The target was an acetyltransferase from Methylovulum psychrotolerans: MPGVIIDPRAFLARGGDISIGENSVIRAGAMLLPSGGSITIGARTSLNHYIIINGEGNVHIGNDVMIAAFVSIFAANHHFDRIDITMRQQGTGTKGGITVENDVWIGTHAVILDGVTVGKGSVIGAGAVITKNVPPYSIMVGVPGRCIGNRKN

The starting design was a three-helix minibinder of 77 residues: SSFEEMMAEAEEAHEALMEMLRAMMEEYGMSEADMEFILSLHDRIHSKIMEEFRKYPGPEAQRGFGQIEREVLAEID

This is the structural model for those sequences.
Amino acid sequence: MPGVIIDPRAFLARGGDISIGENSVIRAGAMLLPSGGSITIGARTSLNHYIIINGEGNVHIGNDVMIAAFVSIFAANHHFDRIDITMRQQGTGTKGGITVENDVWIGTHAVILDGVTVGKGSVIGAGAVITKNVPPYSIMVGVPGRCIGNRKN
Amino acid sequence: SSFEEMMAEAEEAHEALMEMLRAMMEEYGMSEADMEFILSLHDRIHSKIMEEFRKYPGPEAQRGFGQIEREVLAEID
Repeated sequence: MPGVIIDPRAFLARGGDISIGENSVIRAGAMLLPSGGSITIGARTSLNHYIIINGEGNVHIGNDVMIAAFVSIFAANHHFDRIDITMRQQGTGTKGGITVENDVWIGTHAVILDGVTVGKGSVIGAGAVITKNVPPYSIMVGVPGRCIGNRKN
Repeated sequence: SSFEEMMAEAEEAHEALMEMLRAMMEEYGMSEADMEFILSLHDRIHSKIMEEFRKYPGPEAQRGFGQIEREVLAEID
């Protein structure tokens, strides 16, 4: 894609699909780990230093997104803790994946967890841990993330 | 208190994040040195953000986080 800049110290792992739209930038230390799924990055999107994306459940990041340094986007709940019993539960809401819609800003050290859609135009405050869907044009802060305001379009 | 609850949840979330990061990096075969480096950076930014929240428990803490990000990045050399 034209205008894509990937710092040579970024780590784009094998084992899945990674696609990056035009004029997007991936900074040093960023780790894109598809883990058998996909990581799709739209156009004019910035992935800053030392972010980590796990794409096992698929991650889609839209256009004109700004992701600050040290952000973690993990579409992979069942890999990391006490083996969860998700397969033993109801067999329903087991779908994973993360979508960050267009025009979103994500502050440093924010964490986005599996199953979340961050709605268009939203701002995620630094250090926020986002465990549930974020409506469009929301300003989210804290742990767990909570809305403290809205931006009108 | 909602502030103390938020701080405790943030610490628990960070500990879970660090476990998830280590497991993922091990699964991808990263060296111990590289894993320790990445983990230390995420710990450092976390610590500075928690300090800022203790100084400014309300939303005004957000004003300082851009500078904290820049300071941590500048220390990487």

Helix 1 of the binder lay along hydrophobic strand residues of the target (Met31, Leu33, Ile52, Phe74) and reached its Val143. Helices 2 and 3 covered target loops bearing Tyr50, Phe70, His109 and Ala126. All structures and outcomes here were computed, and nothing was measured at the bench. The starting design was the first reference, and each mutant was built on the reference of the moment.

## Mutant 1

Phe37Tyr, Leu41Phe and His46Asn altered helix 2, where Phe37 touched target Tyr50, Leu41 touched Tyr50 and Phe70, and His46 hydrogen-bonded to His109. In the model, the trio impaired binding. Phe41 and Asn46 kept their partners, but Tyr37 only grazed Tyr50, so looser packing there may have contributed.

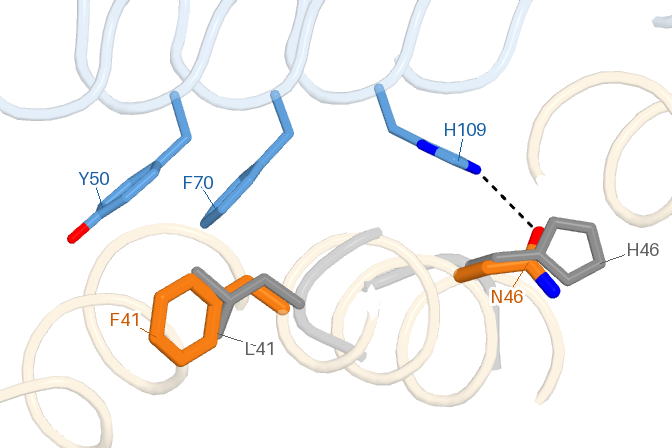
Leu41Phe and His46Asn near target Tyr50, Phe70 and His109, with old side chains gray, new ones orange and target residues blue. Only one of the repeated predictions is pictured each time, with dashes for its possible hydrogen bonds; only those that persist from model to model count as bonds in the text.

## Mutant 2

Met6Ile, Ile45Tyr and Phe65Tyr changed one residue per helix, which had rested on target Val143, on Phe70 and His109, and on Ala126, respectively. The predicted interaction weakened sharply. Both tyrosines reached target Thr108, but binder positions 6 and 10 lost Val143, and packing elsewhere loosened. The added bulk may have unseated the bundle.

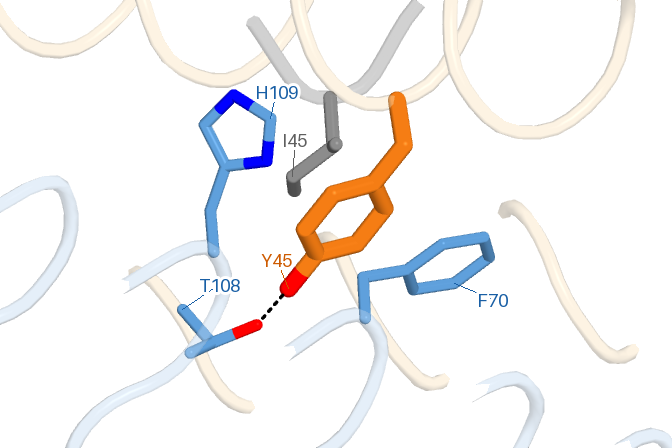
Ile45Tyr beside target Phe70, Thr108 and His109.

## Mutant 3

Ile38Leu changed a helix 2 residue lying against target Tyr50. The computed verdict was a loss. Leucine kept that contact, while binder Leu73 lost target Ala69; the contacts offered little explanation.

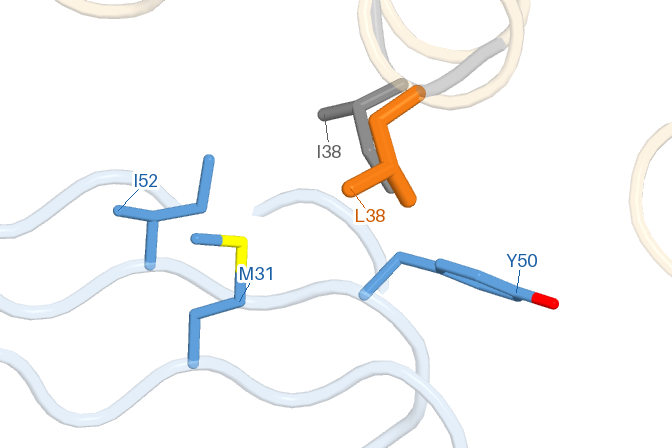
Ile38Leu with target Met31, Tyr50 and Ile52.

## Mutant 4

Met24Ile and Met30Phe replaced two methionines: one in helix 1, touching target Leu33, Ile52, Asn54 and Phe74, and one in the following loop, touching Met31. The binder was now predicted to bind more readily, and this became the reference. Ile24 kept only Leu33, while Phe30 added target Phe11. That aromatic pairing plausibly helped, though neither change was tried alone.

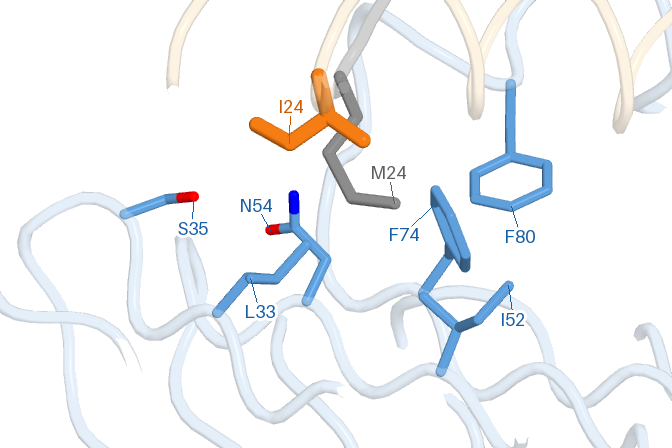
Met24Ile among target Leu33, Ile52, Asn54 and Phe74.

## Mutant 5

Met6Asp and Glu9Arg came early in helix 1, where Met6 lay on target Val143 and Glu9 brushed it. Modelled binding appeared essentially unaffected, and the reference stood. Asp6 met target Pro144 and formed a salt bridge with Arg146, while the binder's Arg9 found no stable partner. The charge pair perhaps just offset the lost methionine packing.

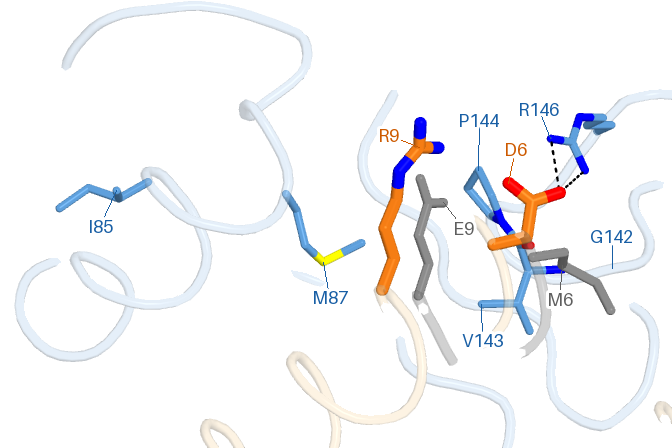
Met6Asp and Glu9Arg near target Val143, Pro144 and Arg146.

## Mutant 6

Ile45Leu changed the helix 2 residue between target Phe70 and His109. With leucine in place, the predicted interaction weakened. Both contacts survived, but binder Ile38 and His42 lost their hold on target Tyr50, suggesting that the different branching shifted the helix.

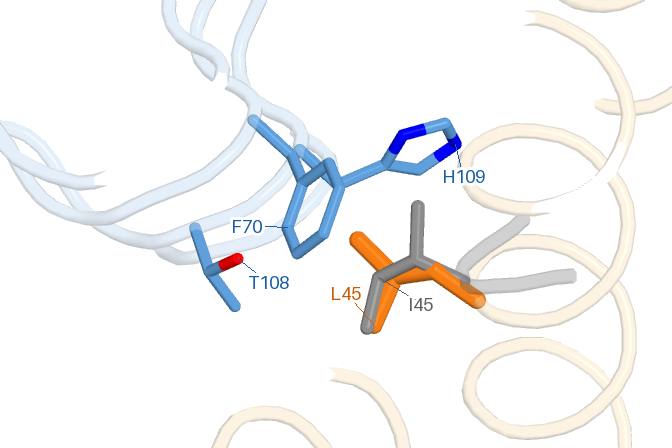
Ile45Leu with target Phe70, Thr108 and His109.

## Mutant 7

Ile38Asn came with Glu69Lys. Ile38 had touched target Tyr50, and Glu69, in helix 3, had lain against Thr108 and hydrogen-bonded to the Ala69 backbone. The prediction was a large loss. Asn38 scarcely reached the target, and Lys69 kept only packing on Ala69. Lysine cannot accept a hydrogen bond as glutamate does, and asparagine is a poor hydrophobic substitute, so both may have hurt.

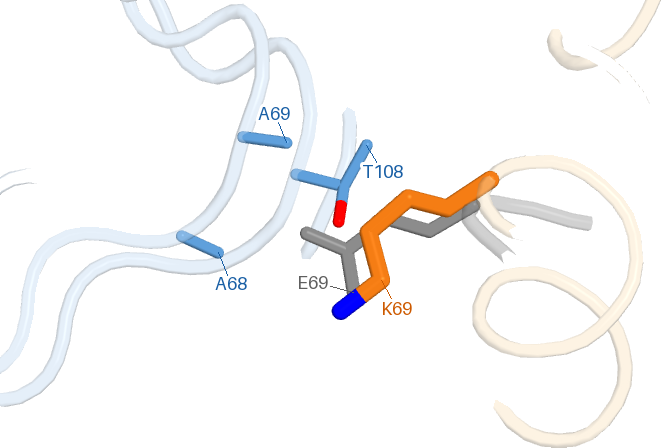
Glu69Lys beside target Ala68, Ala69 and Thr108.

## Mutant 8

Leu17Phe and Ile24Val altered helix 1, where Leu17 touched target Ser72 and Phe74, and Ile24 touched Leu33. This binder was expected to bind less readily. Its partners were unchanged; the ring at 17 may have been too bulky, but the contacts did not show why it fared worse.

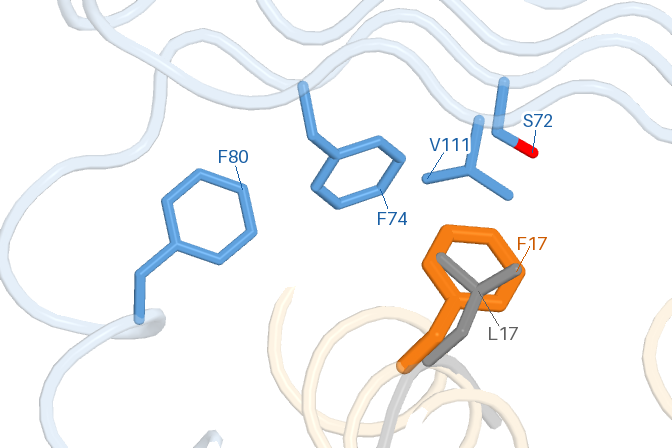
Leu17Phe near target Ser72, Phe74, Phe80 and Val111.

## Mutant 9

His46Asn returned alone, replacing the histidine hydrogen-bonded to target His109. The model left binding about the same, and the reference stayed. The amide preserved both bond and packing, which pointed to position 37 or 41 as the trouble in mutant 1.

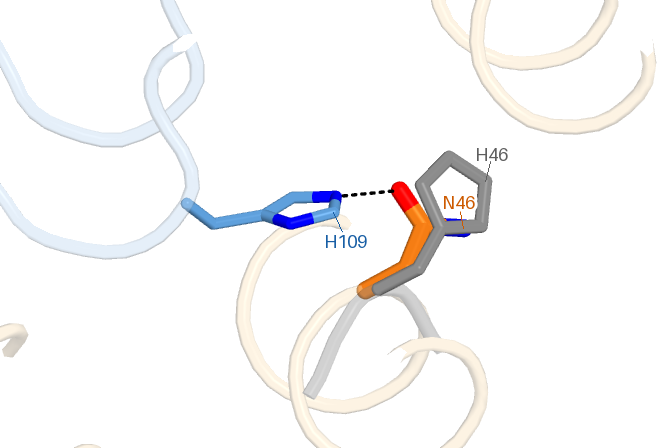
His46Asn facing target His109.

## Mutant 10

His42Phe, Ile49Met and Ile76Val came together. His42 had touched target Ile52 and Phe70 and hydrogen-bonded to the Tyr50 backbone; Ile49, further along helix 2, had touched His109, and Ile76, ending helix 3, Tyr50. The predicted interaction strengthened, giving a new reference. Phe42 lay against Tyr50 and Phe70, Met49 reached Ala126 too, and Val76 only skimmed Tyr50. Aromatic packing and methionine's reach may have outweighed the hydrogen bonds lost at binder positions 42 and 46.

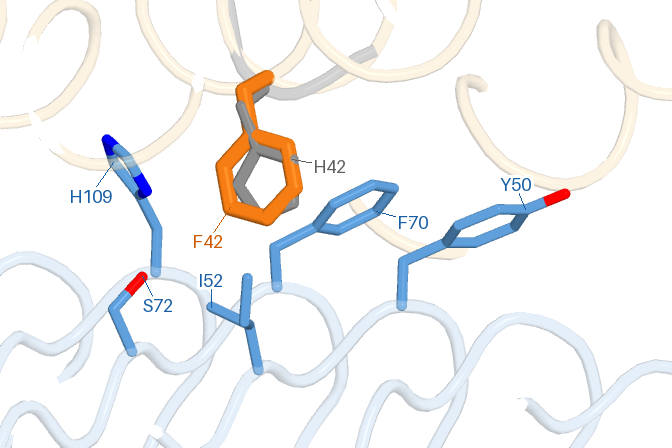
His42Phe among target Tyr50, Ile52 and Phe70.

## Mutant 11

Phe53Arg replaced a helix 2 ring that hardly met target Ala126. The computed result was a gain, and the change was carried forward. Arg53 hydrogen-bonded to the backbone of target Gly127, and binder Gln62 picked up Val141. A long hydrogen-bond donor probably suited this loop's accessible backbone better than a ring did.

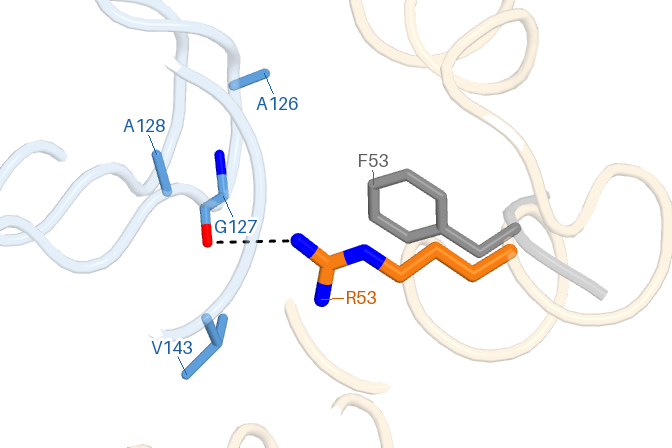
Phe53Arg beside target Ala126, Gly127 and Ala128.

## Mutant 12

Glu9Met was paired with Gln62Glu. Glu9 had touched target Val143, while Gln62, in helix 3, had lain on Gly125, Ala126 and Val141 and hydrogen-bonded to the Ala126 backbone. The mutant was predicted to bind less readily. Met9 added target Pro144, but Glu62 lost the bond and most of its packing, perhaps because a carboxylate cannot donate to a carbonyl. Binder Glu19 also lost its salt bridge to target Arg82.

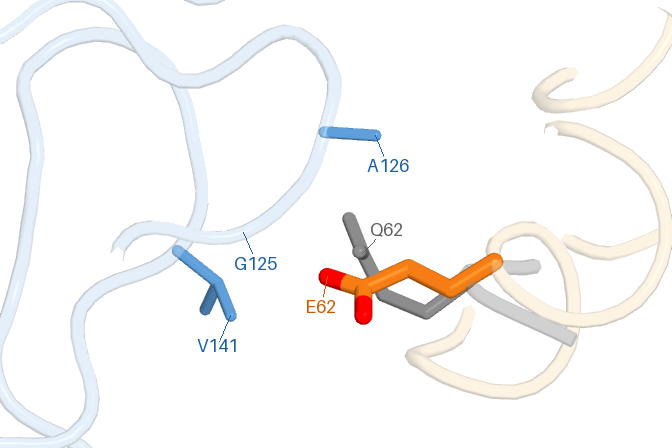
Gln62Glu near target Gly125, Ala126 and Val141.

## Mutant 13

Val72Glu changed a helix 3 residue resting on target Phe70. It appeared to impair modelled binding. Glutamate still touched the ring, but binder Leu73 lost target Tyr50 and Gln62 lost Val141. A charge probably sat poorly on this aromatic patch.

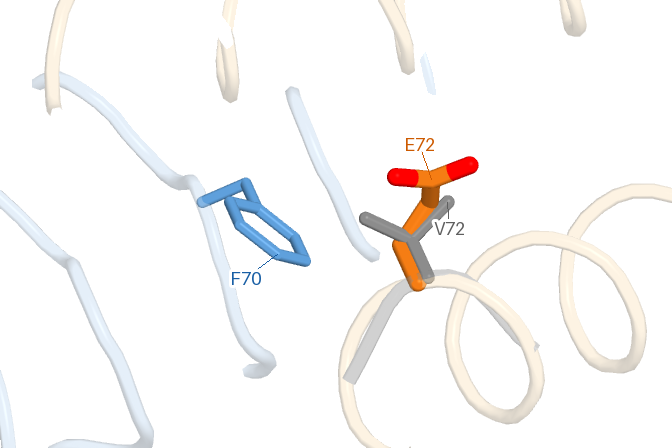
Val72Glu against target Phe70.

## Mutant 14

Ile24Ser shortened a helix 1 side chain that by now touched target Leu33, Asn54 and Phe74. The predicted interaction persisted much as before, so isoleucine stayed. Ser24 hydrogen-bonded to Asn54, and binder Met25 and Tyr28 gained packing, which apparently made up for the missing bulk.

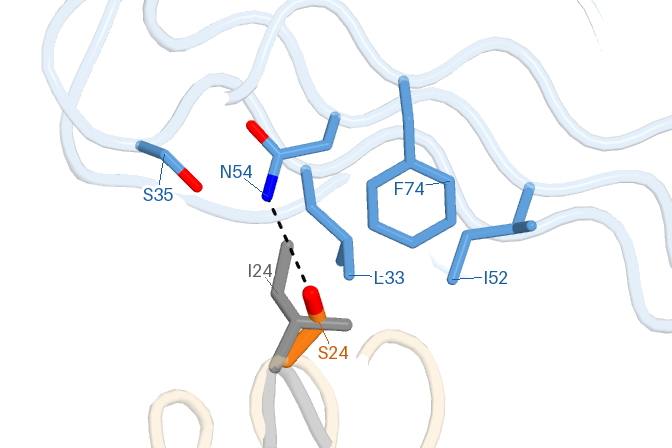
Ile24Ser with target Leu33, Asn54 and Phe74.

## Mutant 15

Met20Asn, Leu41Phe and Pro59Phe spanned all three helices. Met20 had touched target Phe74, His79 and Phe80, Leu41 had touched Tyr50 and Phe70, and Pro59 had brushed Ile148. The model called a loss. Asn20 added a bond to the His79 backbone and Phe59 reached Val141 and Ile148, but binder positions 37 and 41 both left Tyr50. Leu41Phe had now twice accompanied a loss, though never in isolation.

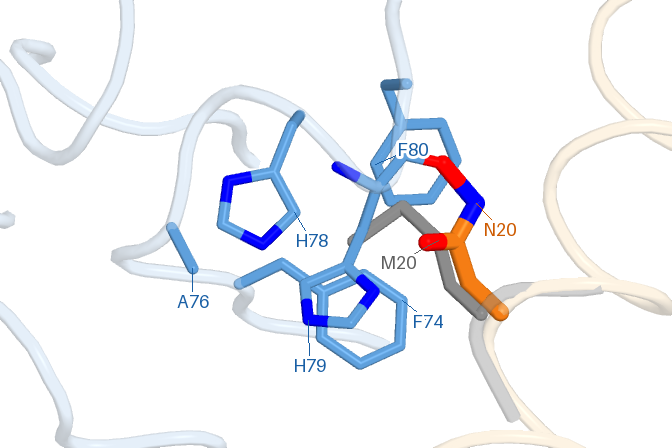
Met20Asn near target Phe74, His79 and Phe80.

## Mutant 16

Tyr28Trp changed the end of helix 1, where tyrosine lay on target Ala13 and Leu33 and hydrogen-bonded to the backbones of Arg14 and Ser35. The binder was expected to bind less readily. Tryptophan added target Phe11 but made neither bond, suggesting that extra surface could not replace the hydroxyl.

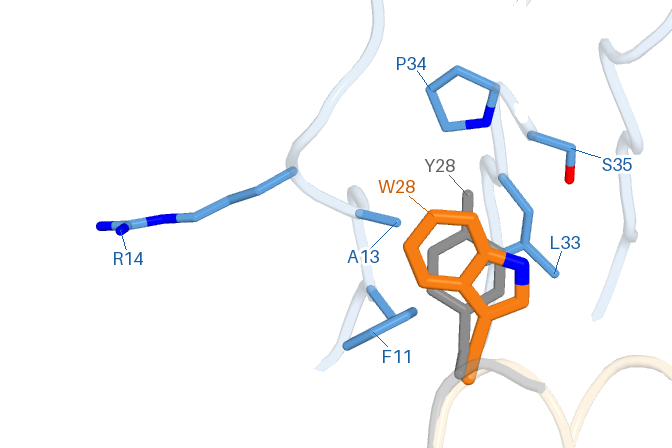
Tyr28Trp among target Phe11, Ala13, Arg14, Leu33 and Ser35.

## Mutant 17

Leu17Ser, Ile38Thr and Val76Trp replaced residues that had, respectively, grazed the area around target Phe74, touched Met31 and touched Tyr50. In the model, they badly impaired binding. Ser17 touched Phe74, Thr38 made only glancing contact, and Trp76 reached target Arg9 and Ala28 and hydrogen-bonded to Tyr50. Binder Leu21 and Phe37 lost their aromatic partners, so the new contacts may have come at the expense of central packing.

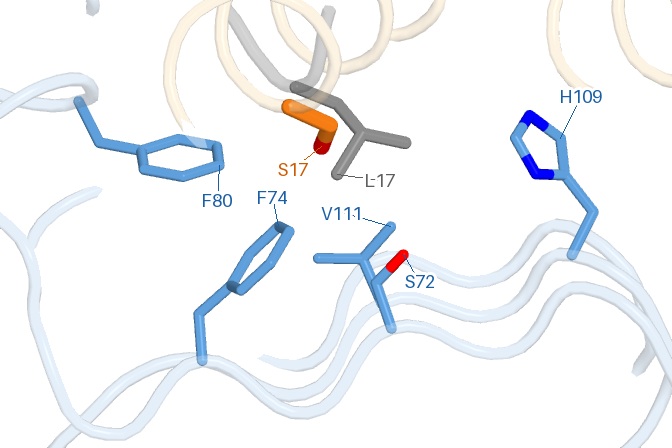
Leu17Ser near target Ser72, Phe74, Phe80 and Val111.

## Mutant 18

Tyr28Gly removed the side chain that bridged the backbones of target Arg14 and Ser35. The predicted interaction weakened. Glycine only skirted target Phe11 and Leu33. As with tryptophan, both hydrogen bonds vanished, the likely common cause; glycine also tends to destabilize helices.

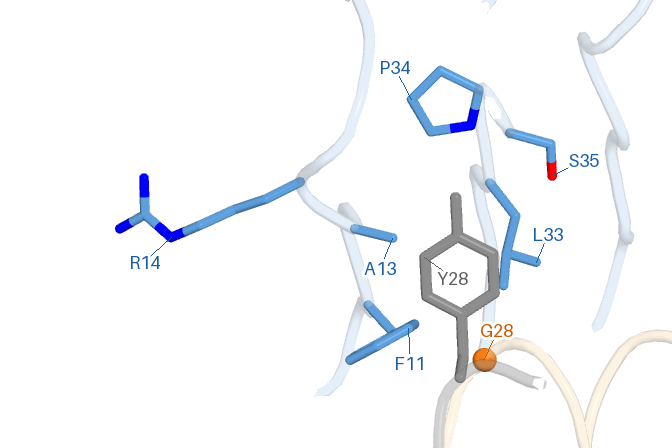
Tyr28Gly with target Phe11, Arg14, Leu33 and Ser35.

## The final design

The best design was mutant 11, carrying Met24Ile, Met30Phe, His42Phe, Ile49Met, Phe53Arg and Ile76Val. Its interface was modelled with confidence, and its predicted binding far surpassed the start's.

Its sequence was: SSFEEMMAEAEEAHEALMEMLRAIMEEYGFSEADMEFILSLFDRIHSKMMEERRKYPGPEAQRGFGQIEREVLAEVD

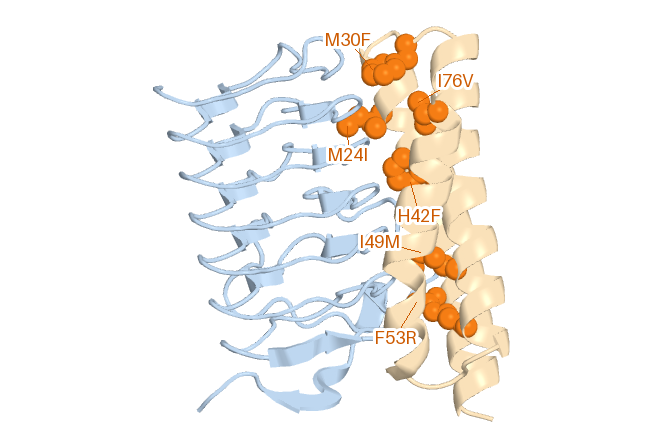
The final complex, with the target pale blue, the binder pale orange and the changed side chains as orange spheres.

The predictions favored close hydrophobic packing on target Tyr50 and Phe70, supplied by binder Phe37, Leu41, Phe42, Ile45, Val72 and Leu73, with Met20 and Leu21 covering target Phe74. Binder Phe30, by target Phe11, and Met49, by His109 and Ala126, also seemed suitable, though they and Phe42 arrived only in combinations.

Around that packing, the models favored side chains that hydrogen-bond to target backbone: Tyr28 to Arg14 and Ser35, Arg53 to Gly127 and, less certainly, Gln62 to Ala126 and Glu69 to Ala69. Binder positions 6, 9, 24 and 46 tolerated polar replacements.

They disfavored losing Tyr28, placing a negative charge at binder position 72, and even swapping isoleucine for leucine at 38 or 45. Polar residues at 38 and larger rings at 41, 45 or 76 appeared only in combinations with weaker predicted binding, where new contacts did not make up for disturbed packing.